Interviewer: A phenylalanine, following two prolines in a loop, marks this site on a GIY-YIG domain-containing protein from Hyphomicrobium.

The target is: MGLQGFAPQKNVERIPAVYWPGVSGALHLHWAFSCRELPPFAAGHFNYVFVRSMPDGERTPLFIGETANFIERMQDHEQWRNAICLGMNEVHVNLSADSYWGRRLIESDLLQTHRPPLNRG

The starting nanobody is: EVQLVESGGGLVQPGGSLRLSCTTSTSIFTNIATGWYRQAPGKQRELVASILGDGSSDYADSMKGRFTISRDNARNTVFLEMNNLTTEDTAVYYCNAFIIFPGGELLSYWGQGTQVTVSS

How do they meet?

Designer: Structures and outcomes here are computed predictions, not measurements. Numbering runs sequentially along each chain, without an antibody scheme. Binder L106 and S108 in CDR3, with framework W110, form backbone hydrogen bonds to target I15, E13 and N11 respectively. Binder A33, Y37, S50, L52 and F98 gather around target P40 and that phenylalanine, F41.

Interviewer: The first trial mutates the binder with L107G. That leucine lies against target V12 and R14. What happens?

Designer: It comes out far behind in the prediction, with no reliable binding arrangement. Glycine removes the side chain and loosens the backbone, probably undermining the pairing with the target's strand.

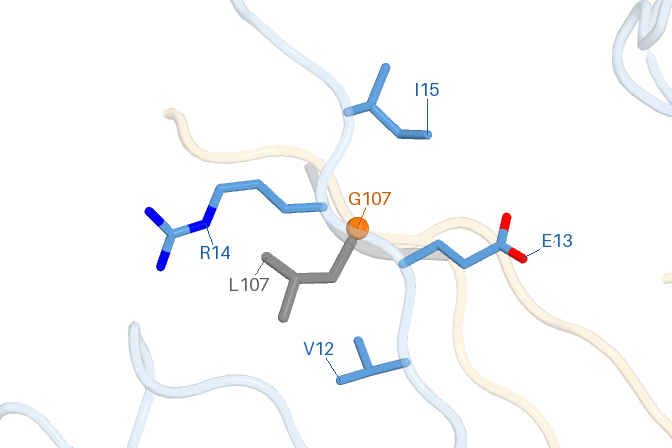
L107G beside target V12, E13, R14 and I15, with the old side chain gray, the new residue orange and the target blue. Dashes in these pictures mark polar contacts in a single prediction; the text counts only contacts that most of the models share.

Interviewer: And S57D+L106F? Binder S57 grazes target A43, while L106 rests on target I15 and W31.

Designer: The calculation disfavors the pair. The new ring also reaches target F33 and F41, but the binder shifts and its F98 loses target I15. Crowding is plausible, although D57, without steady contact, could contribute.

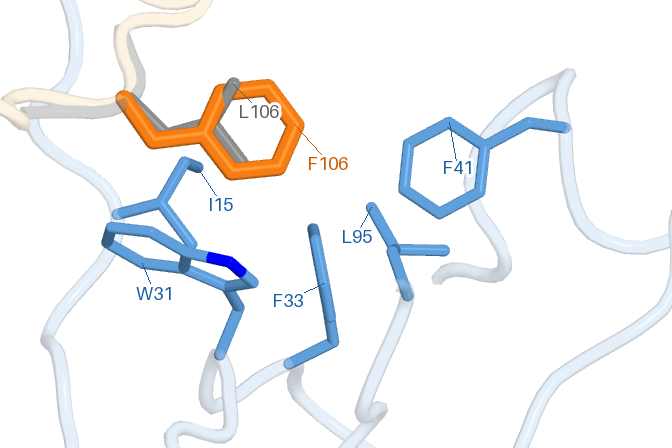
L106F among target I15, W31, F33 and F41.

Interviewer: What about D58N in CDR2, where the aspartate skims target A42, A43, N69 and I71?

Designer: That comes out ahead and becomes the working design. The asparagine settles against target A43. A neutral amide is probably easier than a charge to place beside this small nonpolar residue.

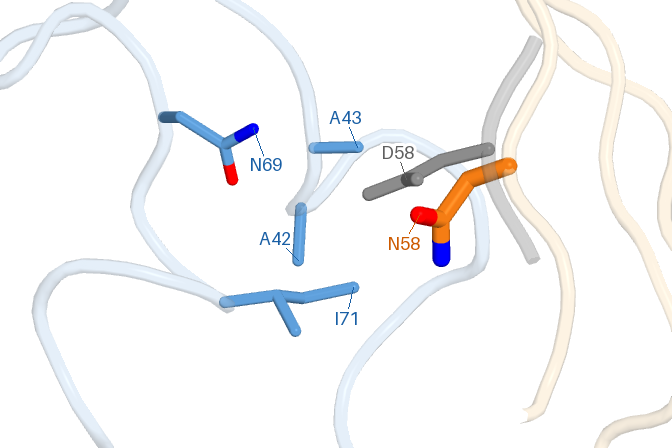
D58N near target A42, A43, N69 and I71.

Interviewer: Next is I32F+L52H+F98H. All three original residues touch target F41, and F98 also meets target I15, F33, P39 and P40.

Designer: This is strongly disfavored, and the binder cannot be placed with confidence. Polar histidines may suit this hydrophobic patch poorly, but no single mutation can be blamed.

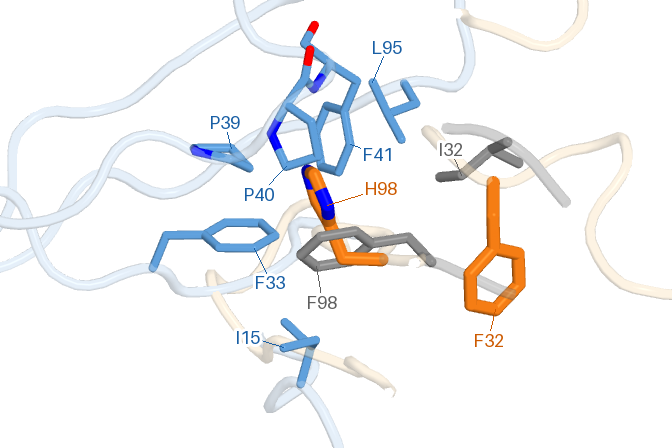
F98H and I32F, laid onto the earlier design's pose, near target F33, P40, F41 and L95.

Interviewer: How does N58D+F98I fare? It restores the aspartate beside target A43 and replaces that same broadly contacting ring.

Designer: It comes out about level, so the working design stays. D58 contacts target A43, I98 keeps target P40 and F41, and binder W110 gains target E37. Position 98 apparently need not be aromatic, and isoleucine may offset the returning charge.

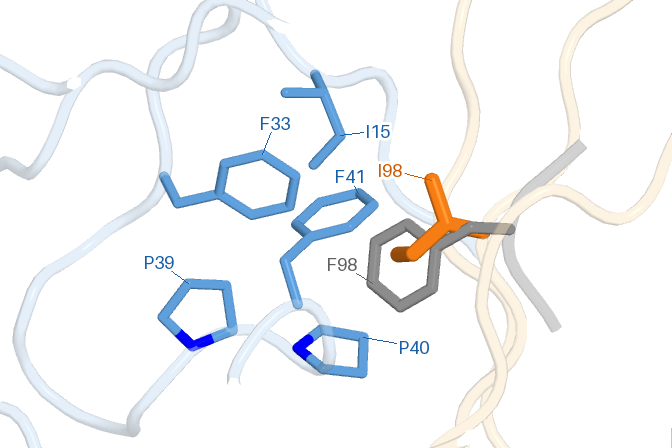
F98I with target I15, F33, P39, P40 and F41.

Interviewer: Consider L52Q+L106I. The first leucine contacts target F41, the second target I15 and W31.

Designer: The prediction puts it far behind. Q52 leaves F41 and only brushes target A43 and G44, while I106 keeps the leucine's partners. Either the lost packing or isoleucine's branching near the backbone could be responsible.

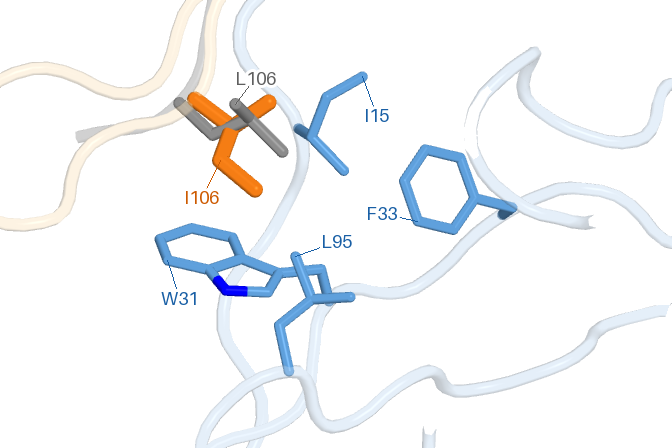
L106I beside target I15, W31 and F33.

Interviewer: And S50L+L106Y? Binder S50 touches target P40 and hydrogen-bonds to its backbone, and L106 again starts on target I15 and W31.

Designer: The calculation heavily disfavors it and finds no dependable docking. Leucine cannot make serine's side-chain hydrogen bond, and both replacements add bulk where room may be limited.

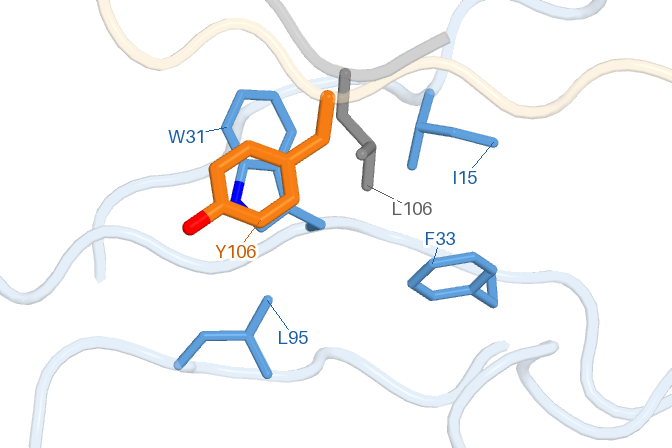
L106Y near target I15, W31 and F33.

Interviewer: Then N96W+L107T. Binder N96 scarcely reaches target P40, and L107 covers target V12 and R14.

Designer: This falls far behind, leaving the binder's placement uncertain. Threonine may cover the strand too sparsely, echoing glycine, or the tryptophan may not fit.

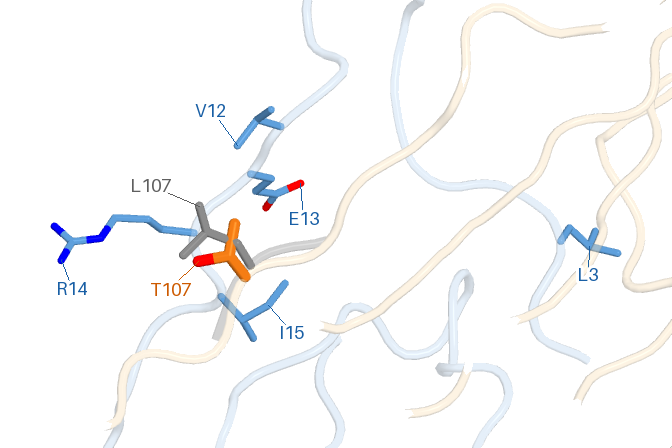
L107T alongside target V12, E13, R14 and I15.

Interviewer: What of T34V+F98L? Binder T34 grazes target P40, while F98 spans target I15, F33 and P39 through F41.

Designer: The pair is favored by the calculation and joins D58N in the working design. L98 holds target F33, P40 and F41, binder L106 gains target F33, and binder Y37 gains target E37. A smaller hydrophobic residue may let its neighbors settle. V34 still hardly meets the target, but could help internally.

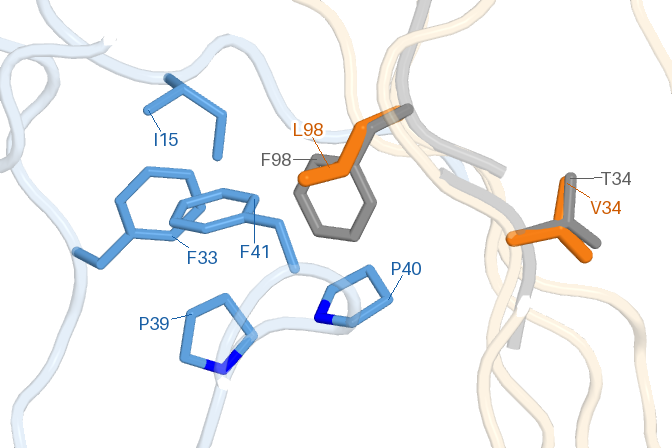
F98L and T34V near target F33, P40 and F41.

Interviewer: Now I32F+E105G+L106I. Binder I32 touches target L95, E105 skims target R14 and W31, and L106 meets target I15, W31 and F33.

Designer: It comes out far behind the new working design. F32 has no steady partner and I106 loses F33. Binder A33 and Y37 also let go of target F41 and E37. Both trials containing I106 fare badly, suggesting shape matters there, though neither isolates it.

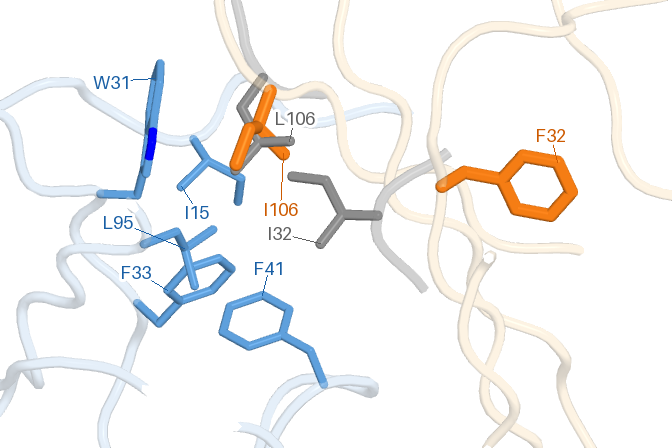
L106I and I32F with target I15, W31, F33, F41 and L95.

Interviewer: How about I32L+I100L? Binder I32 sits on target L95, and I100 has no stable contact.

Designer: The prediction is essentially unchanged, and neither mutation is kept. L32 adds target F41 and L100 reaches target W31, while binder L106 loses target F33. Those changes may cancel.

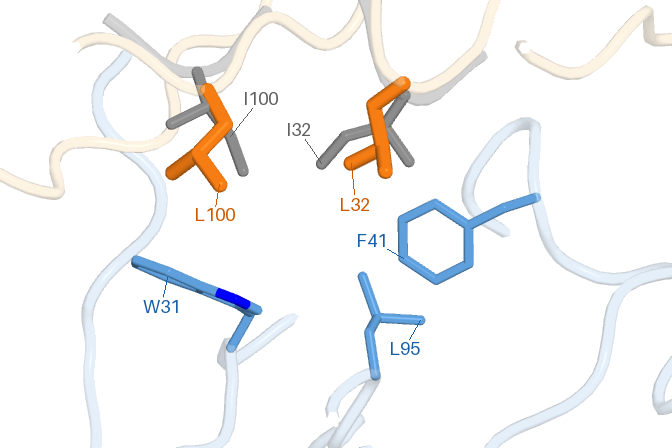
I32L and I100L near target W31, F41 and L95.

Interviewer: Take A33S+L106Q. The alanine lies against target P40 and F41, the leucine against target I15, W31 and F33.

Designer: It is strongly disfavored, with no trustworthy complex emerging. Both mutations bring polar groups to largely nonpolar surfaces, where they would probably shed water without adequate compensation.

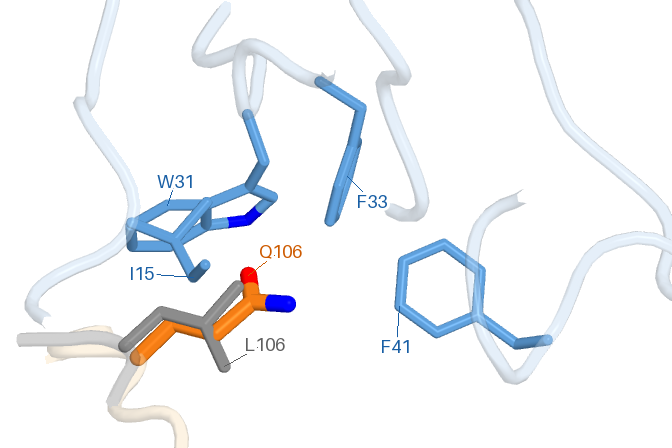
L106Q among target I15, W31, F33 and F41.

Interviewer: And L106M+S108I? That leucine has the same partners, while S108 touches target I15 and pairs with the backbone of target E13.

Designer: This comes out behind. Both positions keep their contacts and backbone bonds, and binder W110 adds target E13, so the contacts do not explain the decline.

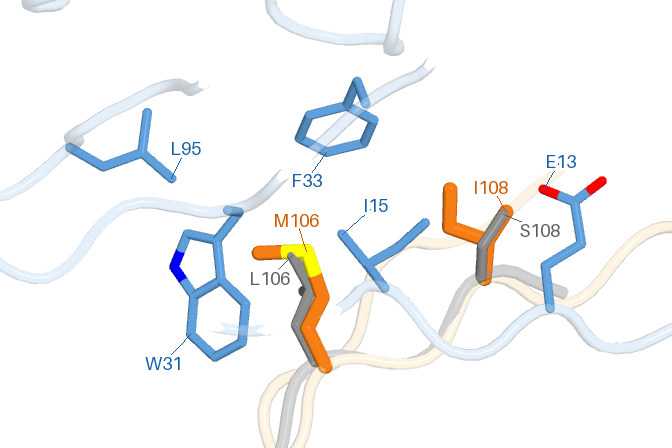
L106M and S108I beside target E13, I15, W31 and F33.

Interviewer: What happens with L52T+S56G+I100L? Binder L52 leans on target F41, and the other two lack steady partners.

Designer: The calculation favors it, and all three enter the working design. T52 meets target A42, G56 brushes it, and L100 reaches target W31. Binder N58 moves from target A43 to A42, while framework Y37 and L47 gain target P40 and I71 respectively. Binder S50 loses its hydrogen bond, and L106 loses target F33. Smaller CDR2 residues may let the framework sit closer, though the credit cannot be divided.

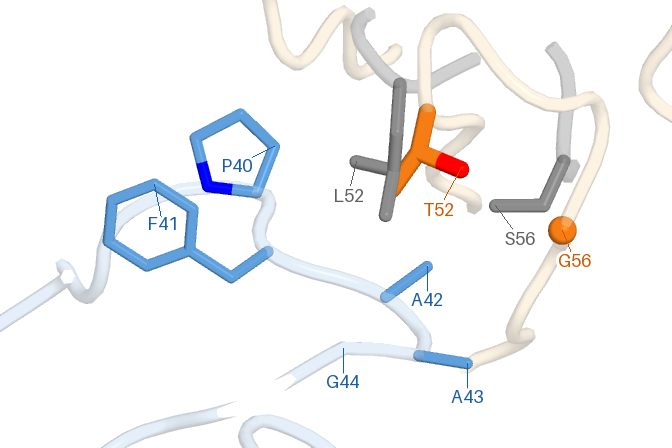
L52T and S56G along target P40, F41, A42, A43 and G44.

Interviewer: Next, S57N+L98Y+L107F. Binder S57 skims target A42, L98 contacts target F33, P40 and F41, and L107 covers target V12 and R14.

Designer: In the prediction it falls behind. Y98 adds target I15 and P39, F107 keeps its partners, and N57 has no steady contact. Binder S50 regains its hydrogen bond, but Y37 and L47 lose target P40 and I71. The larger rings may disturb the framework's seating.

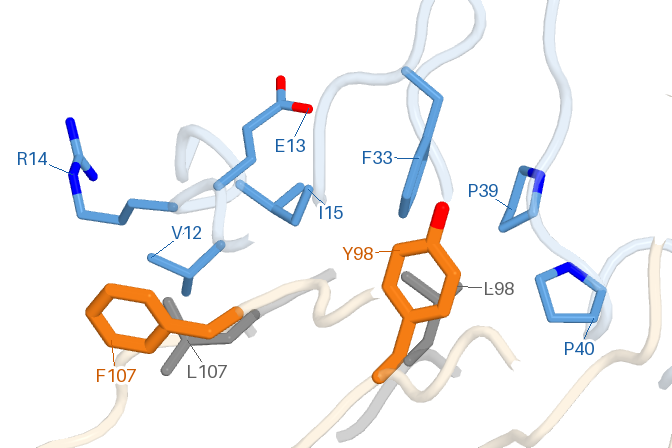
L98Y and L107F with target V12, R14, I15, F33 and P40.

Interviewer: And V34A+G56L+Y109F? Binder V34 and G56 lightly touch target P40 and A42 respectively, and Y109 rests on target V12.

Designer: The combination is disfavored. F109 keeps V12, but the binder shifts. Its S50 hydrogen bond returns while Y37 and L47 lose target P40, and L47 also loses target I71. Bulk at 56 or reduced support at 34 might cause the shift.

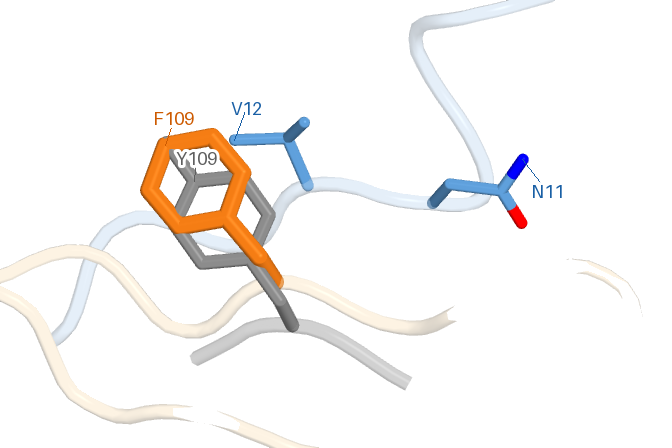
Y109F beside target N11 and V12.

Interviewer: Which design stands best overall?

Designer: The one carrying T34V+L52T+S56G+D58N+F98L+I100L, which comes out far ahead of the start, with a confidently predicted interface.

Its sequence is: EVQLVESGGGLVQPGGSLRLSCTTSTSIFTNIAVGWYRQAPGKQRELVASITGDGGSNYADSMKGRFTISRDNARNTVFLEMNNLTTEDTAVYYCNALILFPGGELLSYWGQGTQVTVSS

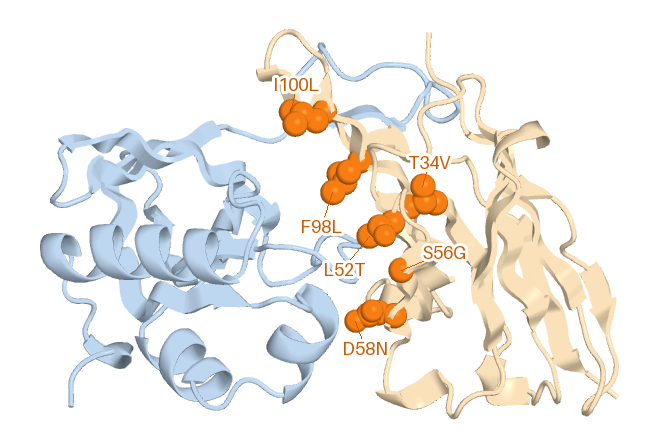
The whole final complex, with the target pale blue, the binder pale orange and side chains differing from the start as orange spheres.

Interviewer: So what does this target want from a binder?

Designer: The predictions favor backbone pairing from binder 106, 108 and 110 to target I15, E13 and N11, with leucine at 106 against target I15 and W31, and at 107 across target V12 and R14. Every variant replacing either leucine falls behind, although only L107G isolates the effect.

Around target F33, P40 and F41, they favor modest nonpolar side chains, binder A33 and L98, supported by framework Y37 and L47. Near target A42, they favor small or neutral residues such as T52, G56 and N58. Binder L100 covers target W31, and modelled salt bridges join binder R45 to target E37 and binder E105 to target R14.

The calculations argue against polar replacements at 33, 98 and 106, and against added bulk at 50, 56 and 106, though that evidence comes from combined mutations. They appear to reward a snug fit more than extra contacts.